# Changing a nanobody against an Adhaeribacter peptidyl-prolyl isomerase

The target was a peptidyl-prolyl cis-trans isomerase from Adhaeribacter.

Target sequence: MAKWIGNIFFCLWLALSAAYAQTDTTVTASGIKYVILQQGTGAKPTKNAQVRVNFTGKFKDGHIFDTSALDKKPLKVRLGRGEIIPAWEEILSLMQTGTKLIMVVPAQLGYGDKGLLSDEDGYTVPPGSDLIFEIELVDIKK

Starting nanobody, numbered sequentially along the chain: QVQLVESGGGLVQAEGSLRLSCLVSGDNIAGYLVGWYRQAPGKQREFVARIRPMGTKDYADSVRGRFTISKDNSKKTLYLQMGSLQPEDTAVYYCRLVTYGPYWGQGTQVTVSS

Structure prediction before any mutation:
């Protein structure tokens, strides 16, 4: 009986320790702040790689402005072609496949003081919005 | 100066297909919201399809499964492939670009005859 109780506490302690495992907060030279939530072990994308990502983007107030869940599949992204915002170009180049992270893109690296306004689309980026992304590099295609 | 020019509209029989194009000059389209709207006579302008800044796509329920939005960032061109067209799809179709403010094209007429 005591051996089983000791094993339960030990396993719970390990699970709690894993849940509180230290994550590195990093600030890139461009001013992106990120924290790795899950470190992947796969390859990093090469220049011009095509990758698939899961993501959710939100504002500081928690409003979700975009998510790959809308298509019920990962978003296909091509690096090195100017087809995505620079913050994604930078962060994806640093990620091993299988990594999940949360990042803050400061407003000056997004849509700045002017924002984006599209009442008819139900899509608005308020002036001065930091963009918060949770992003997972799912795989690299050829 | 940003300009949007639609093309590819015309008269088509029901169940037919058309492909609309929108050429953007004066700005890039990568990383911005782009889309298609339409306005039938006597009705309010309504949403058809969009590509969000991150590349996700969204469609009005009335066109889902029949229309496909796409773009070519290098050609600065937005497309709408319209299939299984019905008379109810008759409208002026407008492309839209949202950068630091919204921009609209002048529209292209699509007429679907029965």
């Amino acid at each position: 009986m005591a051996k089983w109780i000791g094993n339960i506490f030990f396993c719970l302690w390990l699970a709690l320790s894993a849940a509180y495992a230290q994550t590195d907060t990093t600030v890139t030279a461009s001013g992106i702040k990120y924290v790795i939530l899950q470190q992947g072990t796969g390859a990093k994308p090469t220049k011009n790689a095509q990758v698939r990502v899961n993501f959710t983007g939100k504002f500081k107030d928690g409003h979700i402005f975009d998510t790959s869940a809308l298509d019920k599949k990962p978003l296909k992204v091509r690096l090195g072609r100017g087809e995505i915002i620079p913050a994604w170009e930078e962060i994806l180049s640093l990620m091993q496949t299988g990594t999940k992270l949360i990042m803050v893109v400061p407003a000056q690296l997004g849509y700045g003081d002017k924002g984006l306004l599209s009442d008819e689309d139900g899509y608005t980026v308020p002036p001065g919005s930091d963009l918060i992304f949770e992003i997972e590099l799912v795989d690299i295609k050829k | 100066q940003v300009q949007l020019v639609e093309s590819g509209g015309g008269l088509v029989q029901a169940e037919g297909s058309l492909r609309l194009s929108c050429l953007v000059s004066g700005d890039n389209i990568a990383g911005y919201l782009v889309g298609w709207y339409r306005q039938a006579p006597g009705k309010q302008r309504e949403f058809v399809a969009r590509i969000r800044p991150m590349g996700t796509k969204d469609y009005a329920d009335s066109v889902r499964g029949r229309f496909t939005i796409s773009k070519d960032n290098s050609k600065k061109t937005l497309y709408l492939q319209m299939g299984s067209l019905q008379p109810e799809d008759t409208a002026v179709y407008y492309c839209r670009l949202v950068t630091y403010g919204p921009y609209w094209g002048q529209g292209t007429q699509v007429t679907v005859s029965s």

All structures and outcomes here are computed predictions, and none has been confirmed by experiment.

## T56F

The T56F variant was predicted to bind less strongly than the starting design, which remained the current lead. It put an aromatic ring in place of a small, polar CDR2 side chain. Neither design had a reliable docking position, so contacts could not explain the drop.

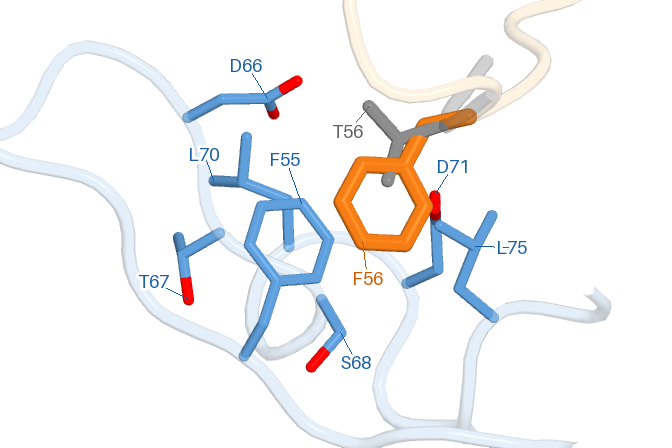
T56F near target Phe55, Asp66 and Leu70, with the old side chain gray, the new one orange and target residues blue. The close-ups each come from a single predicted structure, whose polar contacts are dashed; a bond that most other predictions lack is treated as absent in the text.

## M54Y/V98I

Modelled affinity fell with M54Y/V98I. A flexible CDR2 methionine became a stiffer tyrosine, and a CDR3 valine grew by one carbon. The binder's placement stayed uncertain, and neither change could be blamed individually.

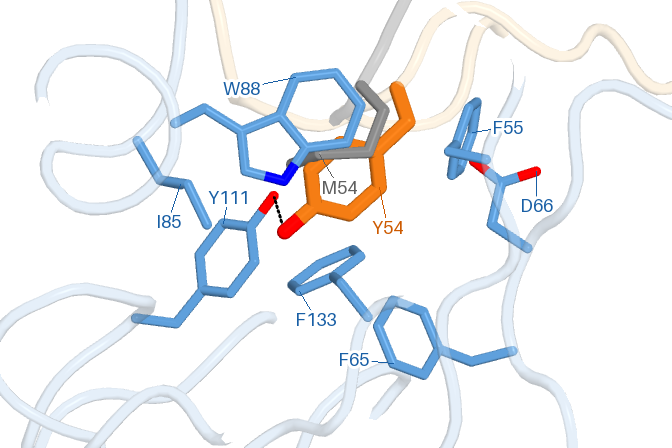
M54Y among target Phe55, Trp88, Tyr111 and Phe133.

## R50I/R52I

The R50I/R52I form was expected to grip less tightly than the current lead. Trading two positive CDR2 side chains for greasy ones removed possible salt-bridge partners, but no dependable complex showed whether that mattered.

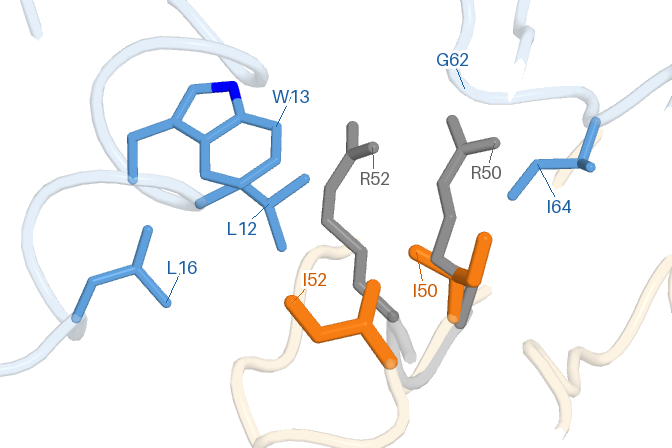
R50I/R52I near target Leu12, Trp13 and Leu16, with the old binder laid onto the new pose.

## M54Y/T99W

The M54Y/T99W variant seemed, in the model, to bind more weakly. It added aromatic bulk to CDR2 and CDR3 without settling the binder anywhere. Both variants carrying Tyr54 had now lost ground, though neither tested it alone.

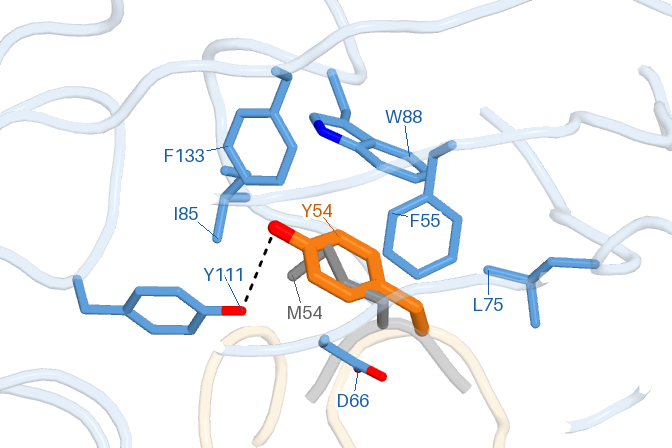
M54Y beside target Phe55, Ile85, Trp88 and Tyr111.

## Y32W/T99F

Y32W/T99F lowered predicted affinity. It enlarged a ring in CDR1 and introduced another in CDR3. Such rings can bury considerable surface, but no trustworthy interface emerged to show how these behaved.

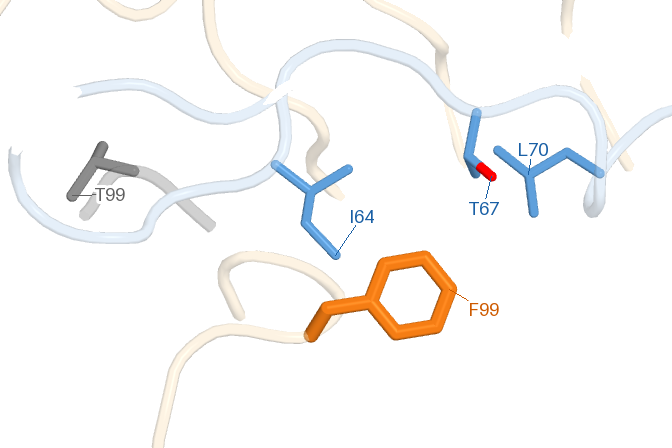
T99F near target Ile64, Thr67 and Leu70, with the old binder laid onto the new pose.

## A30N/V98Y

With A30N/V98Y, the computed grip loosened. An amide in CDR1 and a phenol in CDR3 offered new hydrogen-bonding groups, yet the docking remained unresolved and gave no explanation.

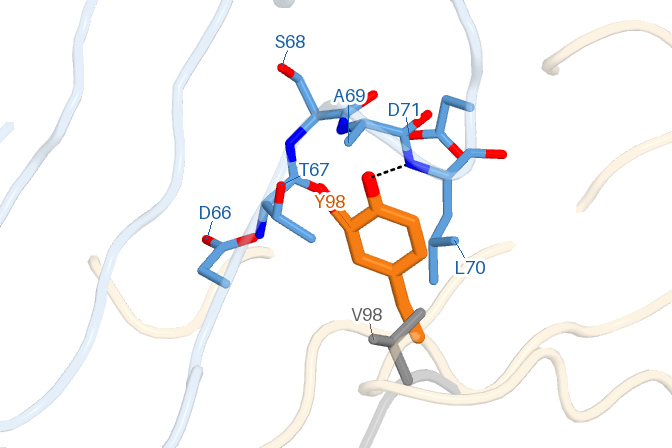
V98Y near target Asp66, Thr67 and Leu70, with the old binder laid onto the new pose.

## R96D

The R96D variant was predicted to bind less strongly than the current lead, still the starting design. It turned a positive charge at the base of CDR3 negative. There were no reliable contacts to compare.

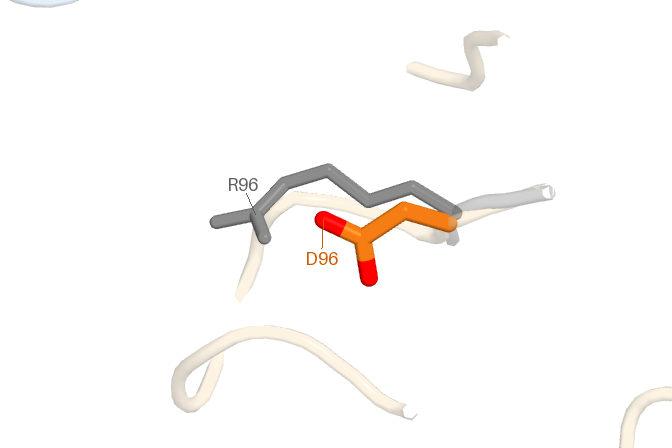
R96D, with the old binder laid onto the new pose and no target residue close enough to draw.

## P53A/Y100E

P53A/Y100E improved predicted affinity and became the current lead. Where the starting design had no settled position, this one docked convincingly. In CDR2, Ala53 rested against target Leu116, and in CDR3, Glu100 formed a salt bridge with target Lys114.

Both pairings made chemical sense: a methyl group met a hydrophobic side chain, and an acid met a base. Removing proline may also have freed the loop's backbone. The changes came together, so they shared the credit.

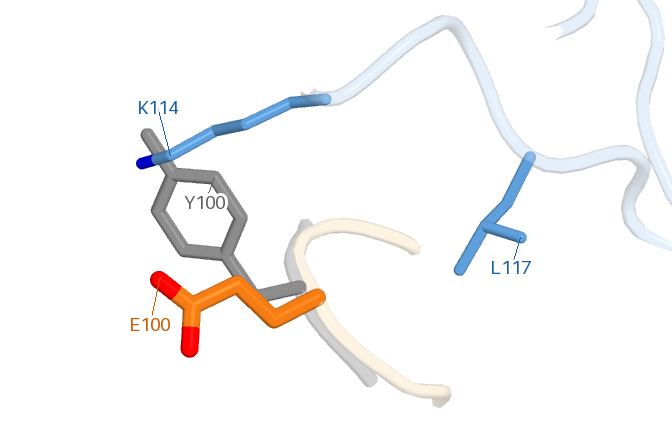
Y100E beside target Lys114 and Leu117, with the old binder laid onto the new pose.

## L33I/R52P

The L33I/R52P form was expected to hold the target far less tightly, and it lost the defined pose. In the current lead, CDR1's Leu33 lay against target Asp119, while CDR2's Arg52 only grazed target Asp66 and Leu70. Isoleucine's different branching could have spoiled the fit, or proline could have distorted CDR2.

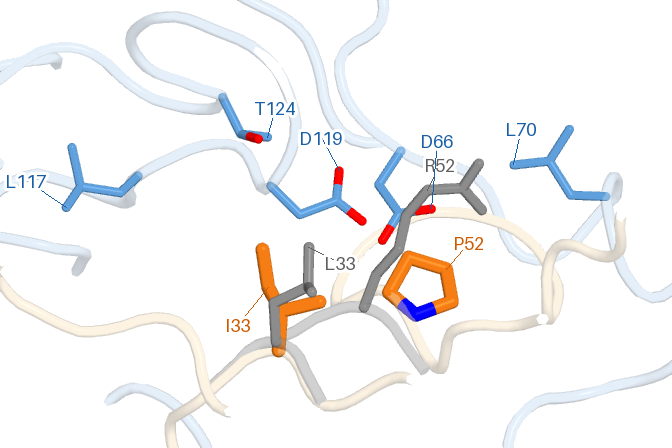
L33I/R52P near target Asp66, Leu70 and Asp119, with the variant laid onto the earlier design's pose.

## G31W/R52N

The G31W/R52N variant appeared much weaker in the prediction and could not be placed reliably. CDR1's Gly31 had brushed target Glu83 and Leu116, perhaps leaving too little room for tryptophan. Asn52 also gave up the binder's positive charge near target Asp66.

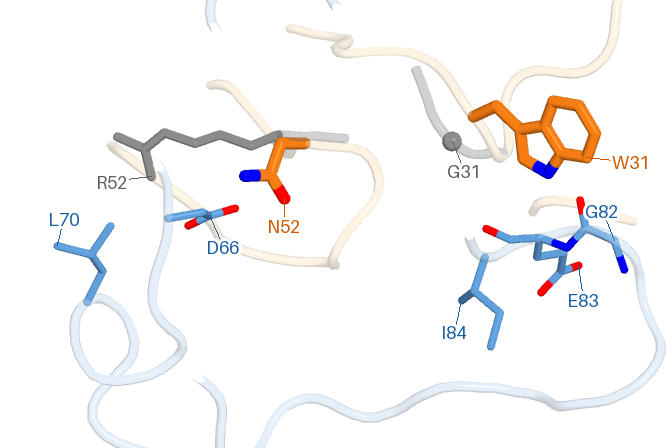
G31W/R52N near target Asp66, Leu70 and Glu83, with the variant laid onto the earlier design's pose.

## T56K/V98I

T56K/V98I sharply reduced modelled affinity and left the docking uncertain. The binder's Thr56 had nestled against target Phe55 and Asp66, hydrogen-bonding to the latter, while its Val98 touched target Leu117 and Asp119. Both replacements were larger. Together with the earlier setbacks at these positions, that suggested compact side chains suited them.

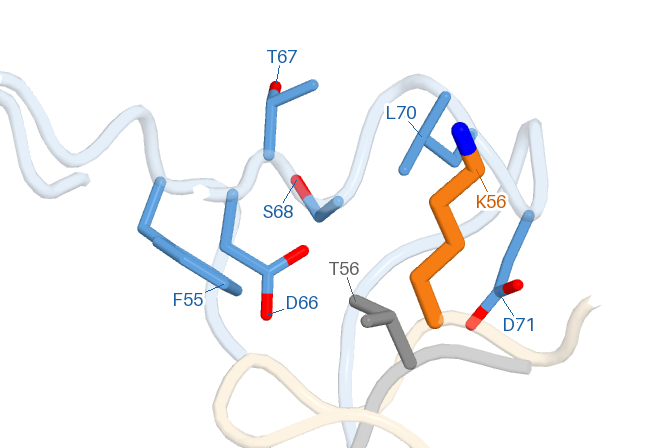
T56K near target Phe55, Asp66 and Thr67, with the variant laid onto the earlier design's pose.

## R52K/K57T

The R52K/K57T form was predicted to grip far more tightly and became the current lead, keeping Ala53 and Glu100. In CDR2, Lys52 formed a salt bridge with target Asp66, which arginine had only skimmed. Position 57 kept its backbone hydrogen bond to target Asp71, a bond that needs no particular side chain.

Lysine's shorter reach and smaller charged tip may have suited the acid better, although no variant separated its effect from that of Thr57.

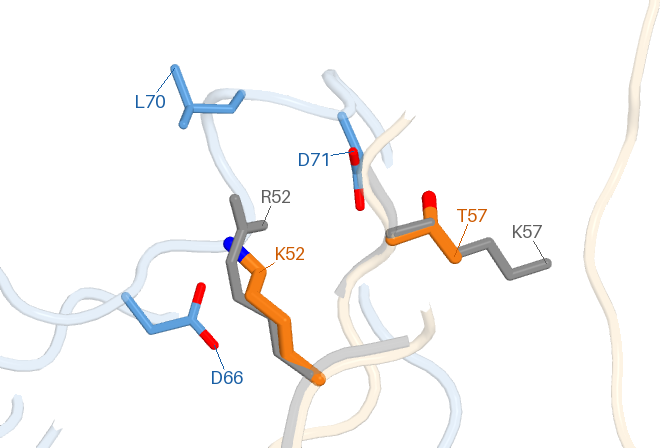
R52K/K57T beside target Asp66, Leu70 and Asp71.

## G55T

The G55T variant bound far less strongly in the model and had no dependable pose. CDR2's Gly55 had made only glancing contact with target Leu75. Glycine allows backbone angles that a branched threonine resists, so the change may have bent the loop or crowded the target.

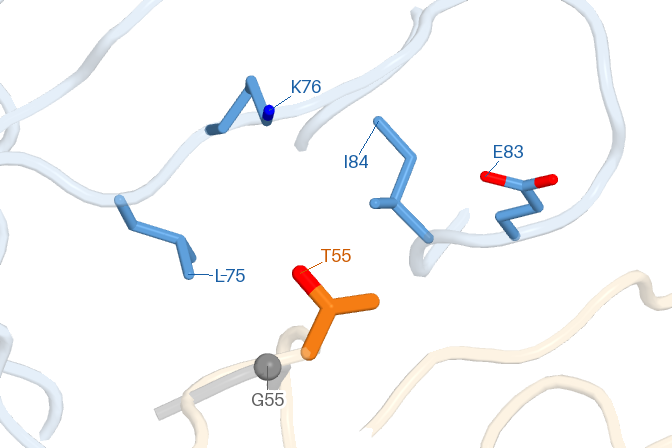
G55T near target Leu75, Lys76, Glu83 and Ile84.

## P102R

P102R greatly raised predicted affinity and was carried forward into the current lead. Proline at this CDR3 position had made no consistent contact. Arginine lay against target Leu117 and Glu120 and hydrogen-bonded to the backbone of target Ser118, Asp119, Glu120 and Gly122.

Its long stem and hydrogen-donating tip seemed well matched to the backbone oxygens of this acidic loop. Elsewhere, the binder's Glu100 gained packing against target Lys114, while its Arg96 lost packing against target Asp119.

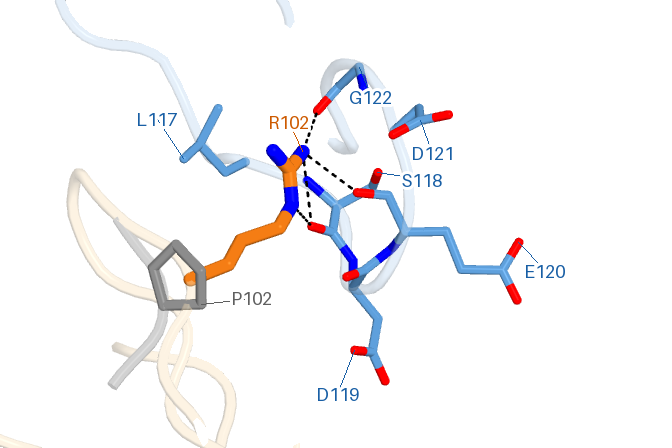
P102R beside the target loop from Leu117 to Gly122.

## R102L

The R102L form had a far weaker computed grip than the current lead. Leucine only brushed target Ser118, losing arginine's packing and backbone hydrogen bonds. The binder's Val98 picked up contact with target Asp119, but that evidently could not compensate. Simply being rid of proline was apparently not enough.

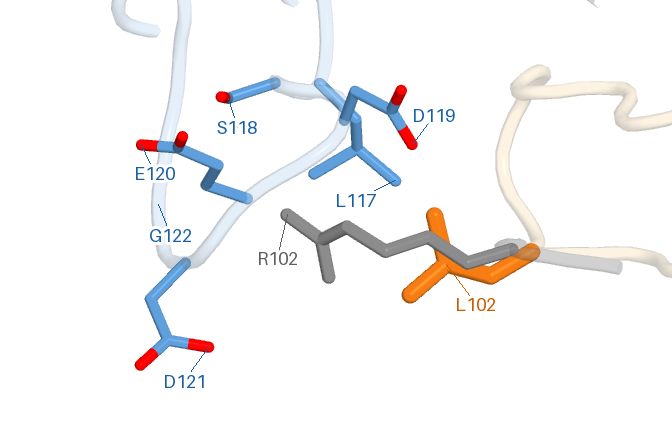
R102L beside the target loop from Leu117 to Gly122.

## R96K

The R96K variant was predicted to bind about as strongly as the current lead, which stayed in place. Like arginine, lysine at this CDR3 position formed a salt bridge with target Asp119 and a hydrogen bond to its backbone. Either long, positive side chain seemed able to do the job.

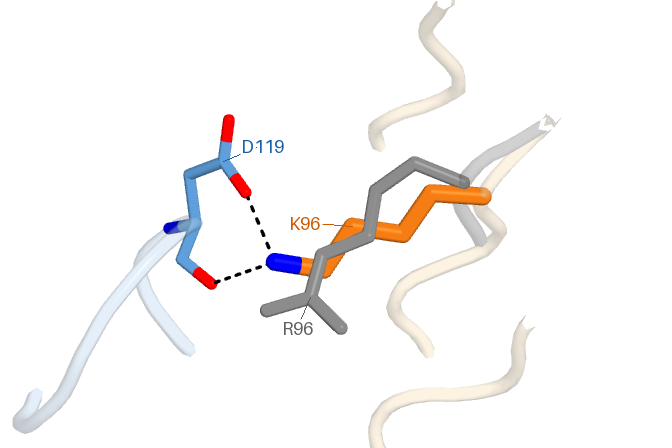
R96K beside target Asp119.

## K52S/A53L

K52S/A53L cut expected affinity steeply, and the binder lost its clear placement. Serine could not reproduce the salt bridge from CDR2's Lys52 to target Asp66. Leucine may also have been too bulky where Ala53 had fitted against target Leu116. Either change could have been responsible.

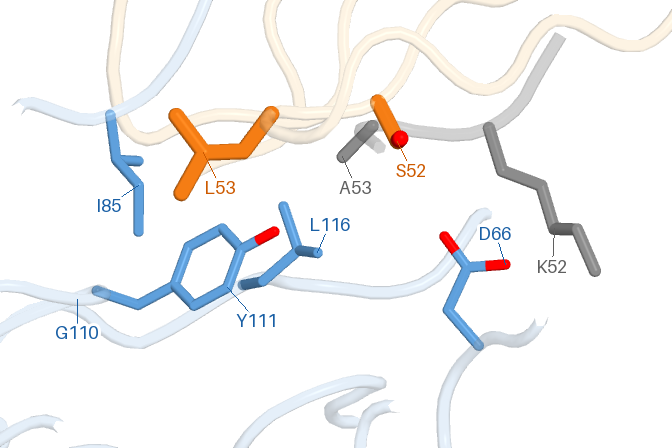
K52S/A53L near target Asp66, Tyr111 and Leu116.

## R102F

The R102F form was modelled as gripping far less tightly than the current lead. Phenylalanine in CDR3 still leaned on target Leu117, but it lost the contact with target Glu120 and the hydrogen bonds to the loop. As with leucine, this suggested that hydrophobic bulk could not replace arginine's polar tip.

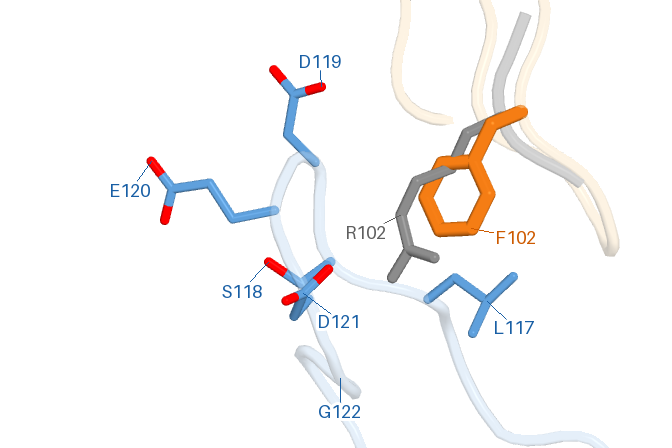
R102F beside the target loop from Leu117 to Gly122.

## The best design

The best design carried R52K/P53A/K57T/Y100E/P102R. It had a confidently modelled interface and was predicted to bind far more strongly than the start.

Final sequence: QVQLVESGGGLVQAEGSLRLSCLVSGDNIAGYLVGWYRQAPGKQREFVARIKAMGTTDYADSVRGRFTISKDNSKKTLYLQMGSLQPEDTAVYYCRLVTEGRYWGQGTQVTVSS

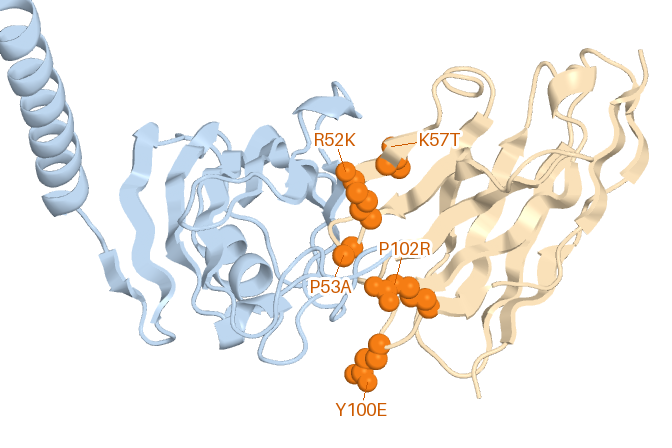
The whole final complex, with the target pale blue, the binder pale orange and side chains that differ from the start as orange spheres.

## What this target wants from a binder

The predictions favored positive side chains facing the target's acidic loop. The clearest case was the binder's Arg102, which hydrogen-bonded to the loop backbone and far outperformed proline, leucine and phenylalanine. Target Asp119 formed salt bridges with the binder's Arg50 and with position 96, where arginine and lysine served about equally. The binder's Leu33 and framework Tyr37 packed against that same aspartate, with Tyr37 adding a hydrogen bond.

Matched charges appeared elsewhere too, with binder Lys52 facing target Asp66 and binder Glu100 facing target Lys114, though each arrived alongside another change. The binder's Ala30 and framework Asn73 met target Glu83 through packing and a hydrogen bond, respectively.

For packing, the models favored modest or flexible side chains. The binder's Met54 sat among target Phe55, Trp88, Tyr111 and Phe133. Its Ala53 met target Leu116, its Val98 met target Leu117, and its Thr56 touched target Phe55 while hydrogen-bonding to target Asp66.

The predictions argued against threonine in place of the binder's Gly55, phenylalanine at 56, an acid at 96 and hydrophobic replacements at 102. Variants that removed the charge at 50 or 52, or added bulk at 31, 53, 54, 98 or 99, also fared worse, though always as paired changes. Overall, the modelled interface favored well-placed charges and hydrogen bonds over extra hydrophobic bulk.